Shaping a minibinder for a GNAT family acetyltransferase

This site on a GNAT family acetyltransferase from Lysinibacillus poses a mixed chemical problem. Phenylalanines and isoleucines lie among glutamates and glutamines, so a binder must cover greasy surface without stranding polar groups away from water. The binder here is a helical miniprotein of 63 residues. All structures and effects on binding described here come from computation, not experiment.

Target sequence: MVINMKRITCDFSDDLINFDEISLRLATKEDQAVLYRIFEESRMELSFIEGENVRKSIVQQQYELDNVQTKKMFPRAEKIIVQYKGKPIGRYTIDKTNINYRLIWIGFLHTWRSKGIGKYIIQSMMKEATHYLKGMELEVAKFNIAAYQLYKKLGFKIVMDKEATFEMYWRK

Starting binder: MKYTDEELAKEARKLVKKYFKKGDKGVAVSFVLTIFKSSVAVGVPLEEAEKAGIKAIKELNKQ

Co-folded model of the target and the binder:
Amino acid sequence: MVINMKRITCDFSDDLINFDEISLRLATKEDQAVLYRIFEESRMELSFIEGENVRKSIVQQQYELDNVQTKKMFPRAEKIIVQYKGKPIGRYTIDKTNINYRLIWIGFLHTWRSKGIGKYIIQSMMKEATHYLKGMELEVAKFNIAAYQLYKKLGFKIVMDKEATFEMYWRK
Amino acid sequence: MKYTDEELAKEARKLVKKYFKKGDKGVAVSFVLTIFKSSVAVGVPLEEAEKAGIKAIKELNKQ
């Protein structure tokens, strides 16, 4: 599931991204702190729960549950660290082992969002999947309007309209 | 306590019907249902998840 809340505030940075400075690597156990931070920053809906200690406990439990559930549902999925100039800025999880690539999760630290990086990564995966004669599939929350609009613009089509999410599919 | 996906969806639709004023109802249900599923999966009582859902709907109503 891809969860990326619509930005509430304007991005004050006008820095141009040099996409040649993006590199990808498999996550290792040494990445747990940055992976937790990326996950925590993606949980904007939890801002509606009162109590900082309660929210922290919920986020920690959700992080652990997400890791267990992803391994159970997608045991061959790869967790990939996205780096800019060698520093982790985001992560995605993808299963490449079936008929289609399945994008399971993609997210970035707050300060790295809305800079075209997510689009760049997804387009790179679309090219790779096409090279191997595969399409791509994903599930996006309906409330994640920005992500949905991006996938639609990239040519993904809705193939199932569920209560909270869309299943979407793309093939060249 | 265990909840089925349909039980949570029914509660989300009920909350949206009661508190959501205008806009895309499917988006509102998606947001509230996500809060419910995420919360109950880690043992948060549905009553507390419903309070968070109401706050979320009120924020959506401002848009």

Each variant is built on and compared with the incumbent, the best design so far. Mutations always refer to the binder.

1. Q: A56, in binder helix 3, rests against target F48. How does predicted affinity change with A56I? A: It falls steeply, and the model finds no reliable binding arrangement. The branched isoleucine may need more room than this spot offers.

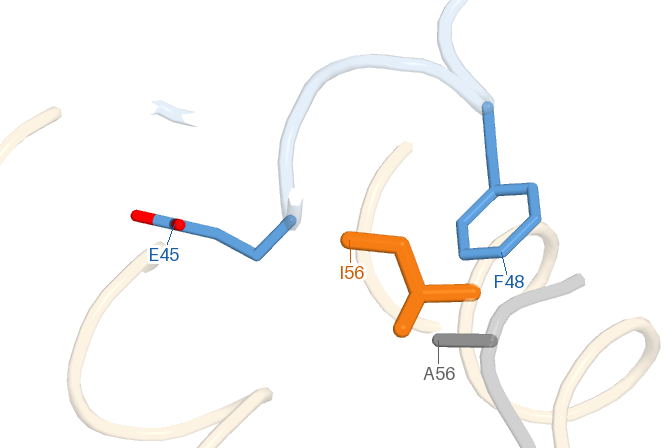
A56I beside target E45 and F48, with the old side chain gray, the new one orange and target residues blue. Here and below, any dashes link polar atoms that lie close in one sampled model; the text counts only contacts that most of the models share.

2. Q: Binder A9, in helix 1, touches target E163, while A56 meets target F48. Verdict on A9H + A56I? A: Strongly detrimental to predicted binding, with no dependable placement of the binder. A56I fares very badly alone, so the histidine's contribution is unclear.

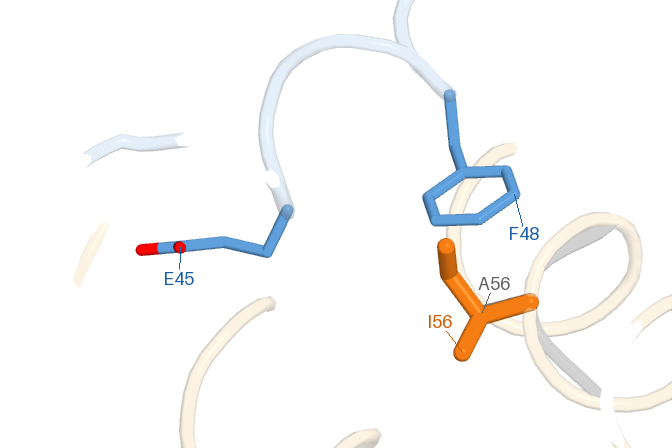
A56I near target E45 and F48, overlaid on the earlier design's pose.

3. Q: S30, in binder helix 2, hydrogen-bonds to the backbone of target K142, F143 and A164, and A52 in helix 3 touches target F48. Could you tell me whether S30L + A52E improves affinity? A: No, predicted affinity drops sharply, and the docking becomes uncertain. Leucine cannot make serine's hydrogen bonds, and glutamate brings charge toward an aromatic ring. Either could be responsible.

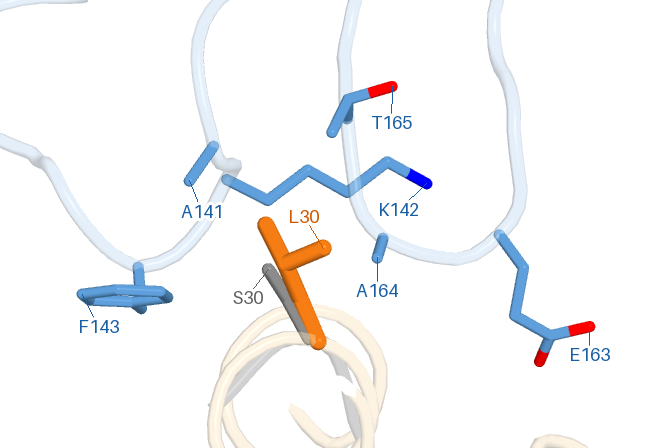
S30L overlaid on the earlier pose, among target K142, F143, E163 and A164.

4. Q: Binder F31, in helix 2, contacts target M5, E45, F48 and F143. What does F31T do to predicted affinity? A: It falls a long way, leaving no trustworthy model of the complex. Threonine is probably too short for this space, and its branching near the backbone suits helices poorly.

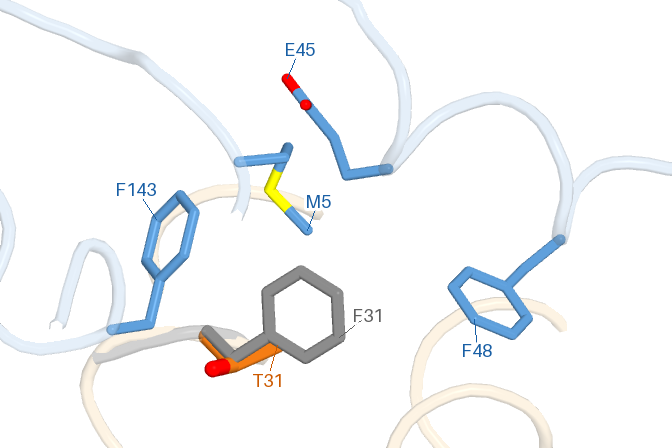
F31T with target M5, E45, F48 and F143.

5. Q: Binder E59, in helix 3, lies against target F48. Verdict on E59I? A: Detrimental to predicted binding, and the binder's position is unsettled. Added hydrophobicity alone is apparently not enough beside this ring, perhaps because isoleucine's shape fits poorly.

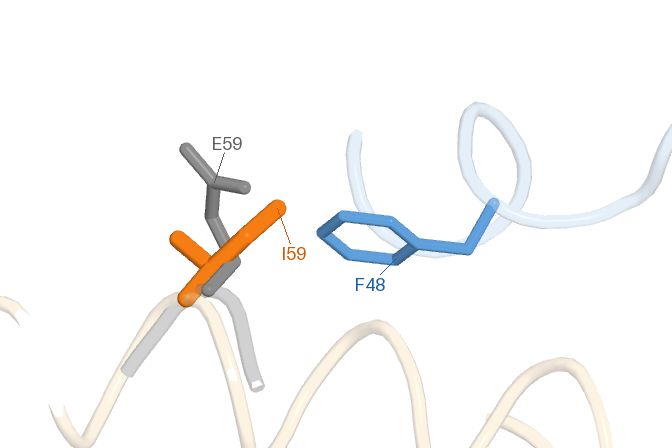
E59I next to target F48.

6. Q: Binder F31 sits among target M5, E45, F48 and F143. Would F31L improve affinity? A: Yes, predicted affinity improves, and F31L is carried forward. In this model leucine retains only the F143 contact, so the contacts do not explain the gain. A smaller, helix-friendly side chain that still reaches the ring may let the surfaces settle together more easily.

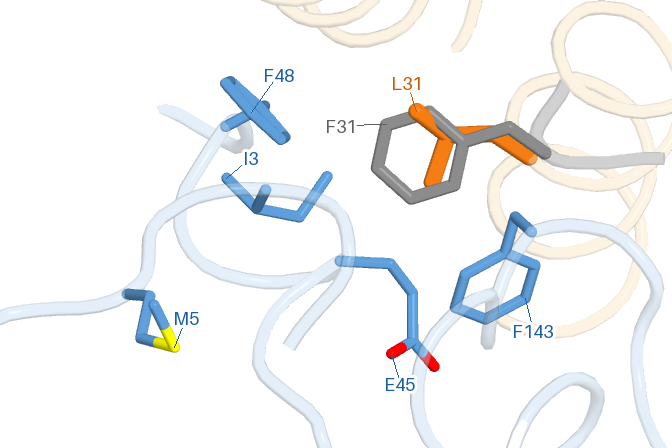
F31L amid target I3, M5, E45, F48 and F143.

7. Q: Binder S30 hydrogen-bonds to the target backbone at K142, F143 and A164. How does predicted affinity respond to S30Y? A: It plunges, and no convincing complex emerges. Tyrosine keeps a hydroxyl, but at the far end of a large ring, where it probably cannot serve the same backbone groups.

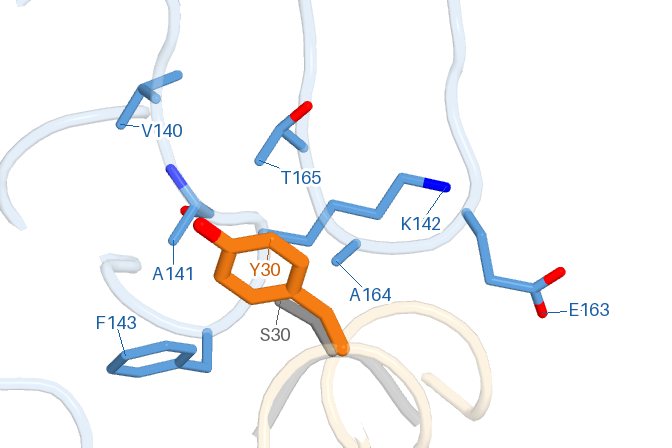
S30Y superimposed on the earlier pose, with target K142, F143, E163 and A164.

8. Q: Binder A9 touches target E163 from helix 1. Verdict on A9Q? A: Detrimental, by the prediction. Glutamine still touches E163, so the contacts offer no clear cause. The longer polar chain may give up freedom and water without earning a hydrogen bond in return.

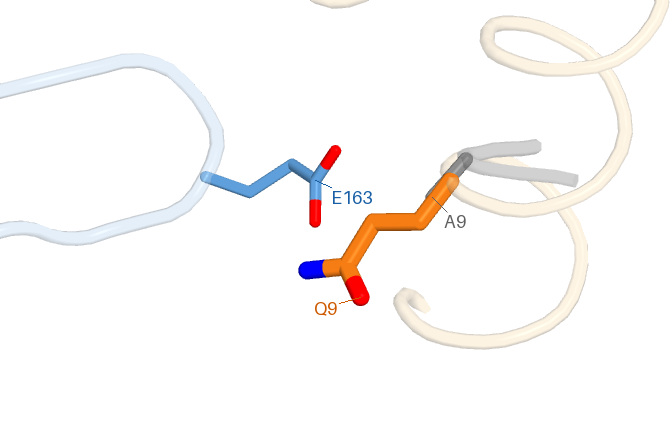
A9Q beside target E163.

9. Q: Binder V27, in helix 2, nestles against target F143 and I145. Could you say whether V27Y improves affinity? A: No, predicted affinity drops greatly, and the binder cannot be placed with confidence. This hydrophobic patch seems to accommodate a compact side chain better than an aromatic ring.

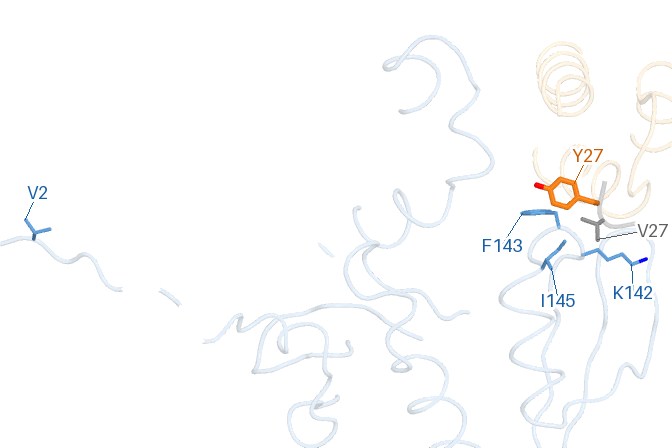
V27Y near target K142, F143 and I145.

10. Q: Binder K55, in helix 3, lies along target F48 and E50 and forms a salt bridge with the latter. What change in predicted affinity follows K55Q? A: It rises, and the incumbent becomes F31L + K55Q. Glutamine keeps the F48 contact, but the salt bridge disappears, as does a hydrogen bond from binder S38 to target R43. These losses leave the gain unexplained, though exposed salt bridges often contribute little because water already satisfies both charges.

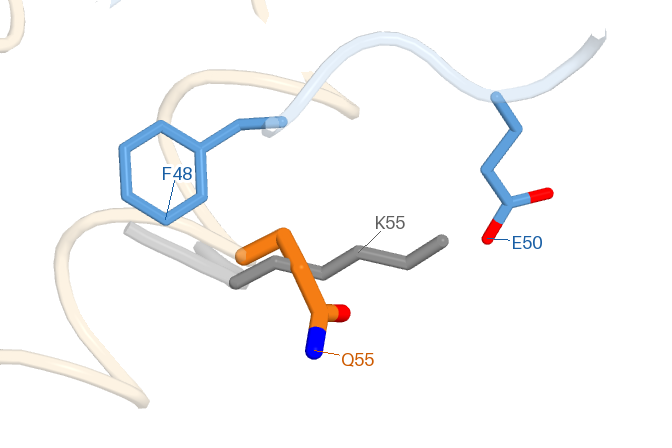
K55Q with target F48 and E50.

11. Q: In binder helix 2, V27 meets target F143 and I35 meets target E45. Verdict on V27F + I35L? A: Highly detrimental to predicted binding. Phenylalanine reaches target F143 and I145, and binder S38 regains its bond to target R43, but leucine only grazes target E45 and L46. Crowding at 27 would agree with V27Y, although looser packing at 35 could matter too.

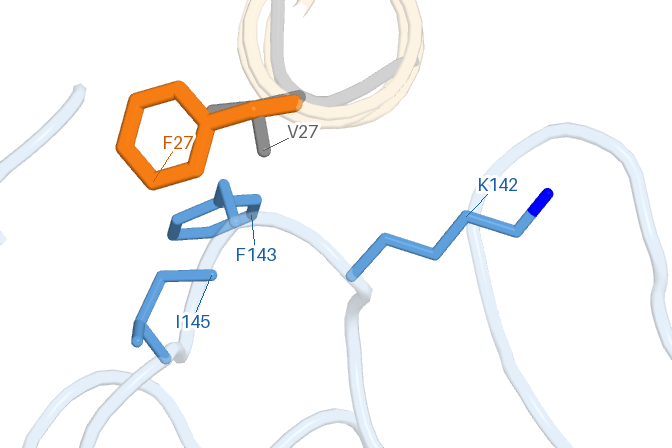
V27F against target K142, F143 and I145.

12. Q: Binder S30 bonds to the backbone of target K142, F143 and A164. Does S30L alone improve affinity? A: No, predicted affinity drops heavily, with no credible docking. Leucine is thus damaging even without A52E. Together with S30Y, this suggests that the target loops need a small hydrogen-bonding partner.

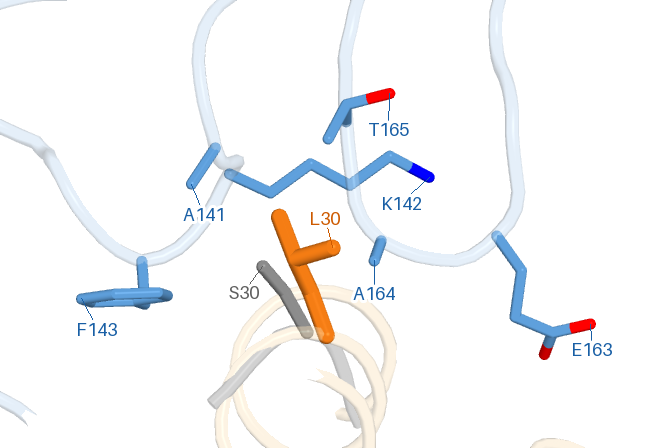
S30L laid onto the earlier pose, beside target K142, F143, E163 and A164.

13. Q: V44, in a binder loop, leans on target I58. Which way does predicted affinity move with V44S? A: It falls markedly, and the binding geometry is left in doubt. Serine is smaller and polar, so it likely gives up a useful hydrophobic contact with the target helix.

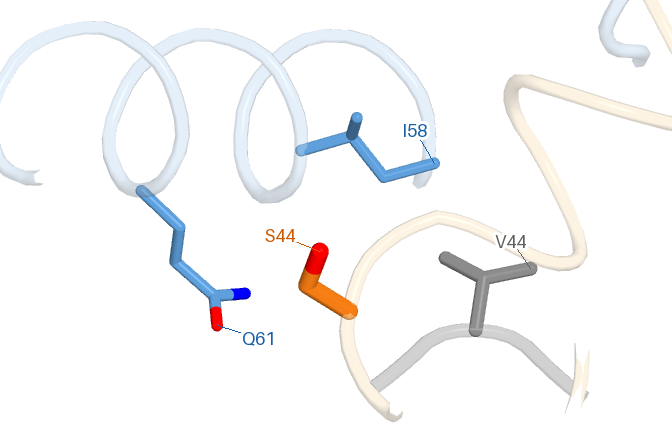
V44S overlaid on the earlier pose, near target I58 and Q61.

14. Q: In the incumbent, binder L31 contacts target E45, F48 and F143, and binder V44 contacts target I58. Verdict on L31R + V44L? A: Detrimental to computed affinity. Arginine keeps only F143 and makes no salt bridge with E45, while leucine merely brushes I58. Binder T34 also loses target E45, and binder A56 loses target F48. The interface seems to loosen, though neither mutation can be singled out.

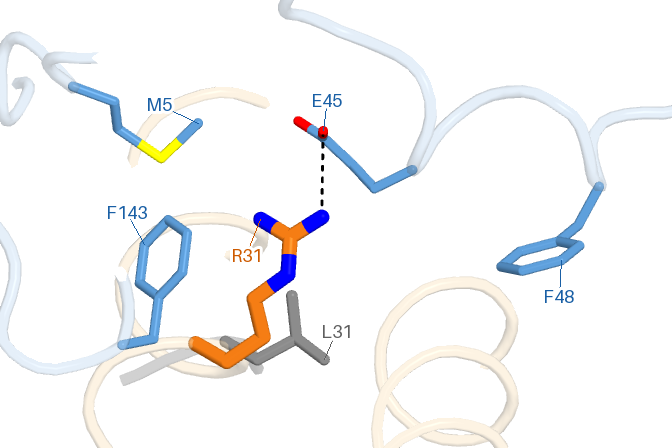
L31R among target M5, E45, F48 and F143.

15. Q: Binder V42, in helix 2, sits against target Q61 and Q62. Might V42L improve affinity? A: No, predicted affinity drops severely, and the model settles on no clear arrangement. Both side chains are hydrophobic, so leucine's extra reach is the likely problem against this helix.

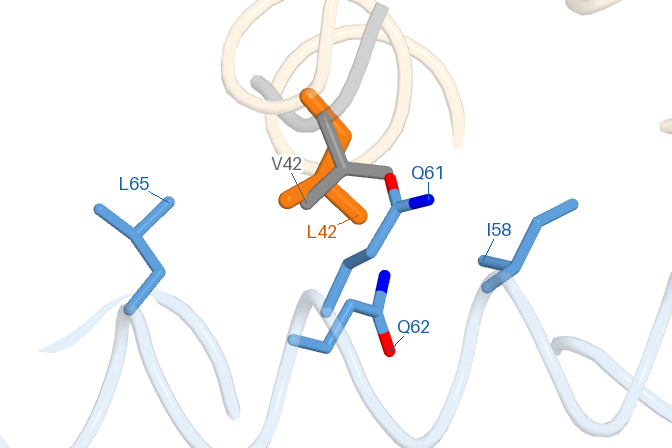
V42L facing target I58, Q61, Q62 and L65.

16. Q: In binder helix 3, A52 touches target F48 and I49, and E59 touches target F48. What happens to predicted affinity with A52S + E59Y? A: It rises, and both mutations join the incumbent. Serine hydrogen-bonds to the F48 backbone and touches I49, while tyrosine lies against F48. Binder I35 gains target F48 and I49, and binder S38 bonds to target R43 again. Meanwhile binder A9 and L33 lose target E163, and L33 also loses A164. A closer fit around F48 plausibly outweighs those losses, but the credit cannot be divided between the mutations.

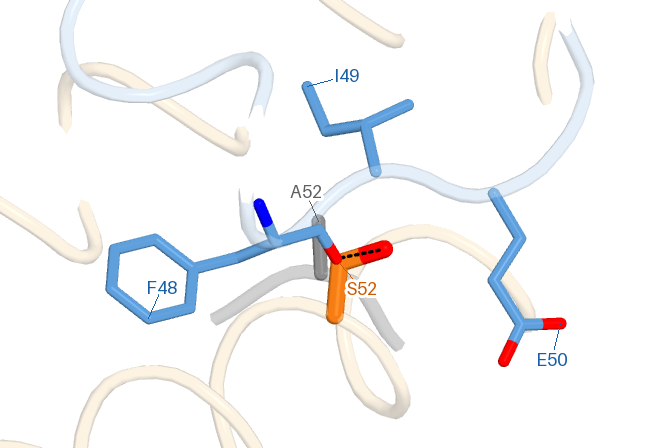
A52S alongside target F48, I49 and E50.

17. Q: Binder R13, in helix 1, forms a salt bridge with target E163, while S38 in helix 2 hydrogen-bonds to target R43 and E45 and touches I58. Verdict on R13V + S38Y? A: Very detrimental in the prediction, which yields no reliable complex. Valine cannot pair with a charge, and tyrosine may overfill serine's polar niche. Either or both could account for the loss.

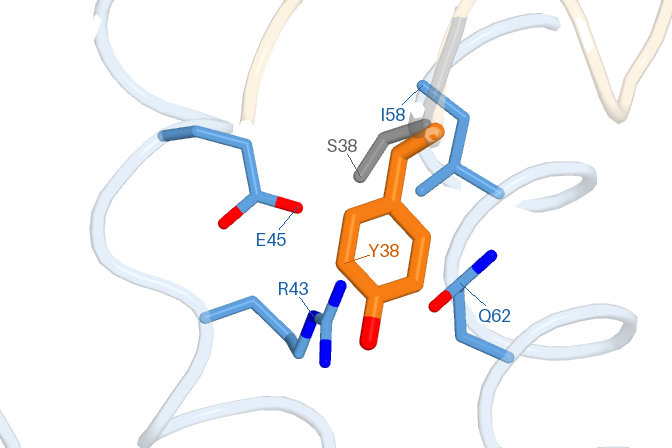
S38Y superimposed on the earlier pose, with target R43, E45, I58 and Q62.

18. Q: Binder A56 and Y59 both rest on target F48. Could you tell me whether A56L + Y59Q improves affinity? A: No, predicted affinity drops substantially, and the binder's placement is uncertain. Bulk at 56 is a reasonable suspect given A56I, but losing the aromatic ring at 59 may contribute.

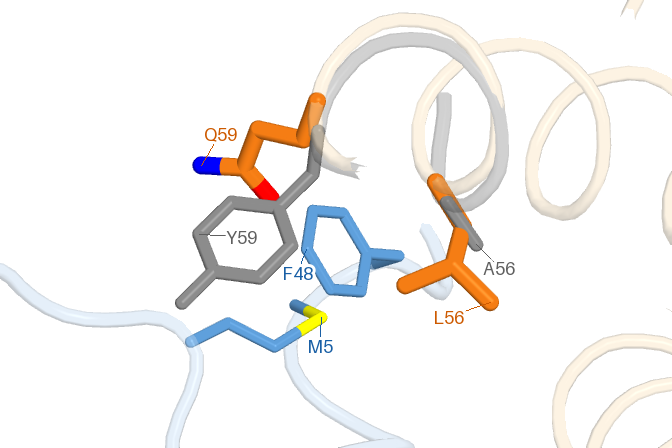
Y59Q and A56L near target M5 and F48.

The best design overall is variant 16, which carries F31L + A52S + K55Q + E59Y. Its interface is modelled with confidence, and it is predicted to bind far better than the start.

Final binder: MKYTDEELAKEARKLVKKYFKKGDKGVAVSLVLTIFKSSVAVGVPLEEAEKSGIQAIKYLNKQ

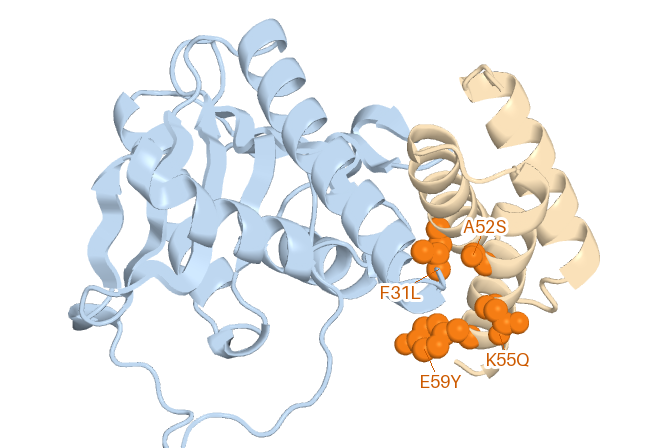
The whole final complex, with the target pale blue, the binder pale orange and side chains that differ from the start as orange spheres.

The predictions favor a binder whose helix 2 carries the interface with modestly sized side chains. Serine at 30 bonds to the target's loop backbone, and serine at 38 bonds to target R43 and E45. Valine at 27, leucine at 31 and threonine at 34 gather around target F143, while valines at 42 and 44 meet the target helix bearing V54 and I58.

Around target F48, the favored combination is isoleucine at 35, a backbone-bonding serine at 52, a small alanine at 56 and tyrosine at 59, with the serine and tyrosine supported only as a pair. Neutral glutamine is preferred to lysine at 55. Arginine at 13 supplies a salt bridge to target E163, though its value is not tested alone.

The predictions argue against extra bulk at binder positions 9, 27, 30, 42 and 56, short polar side chains at 31 and 44, and isoleucine at 59. At this site they reward close fit and well-placed hydrogen bonds more than added hydrophobic mass.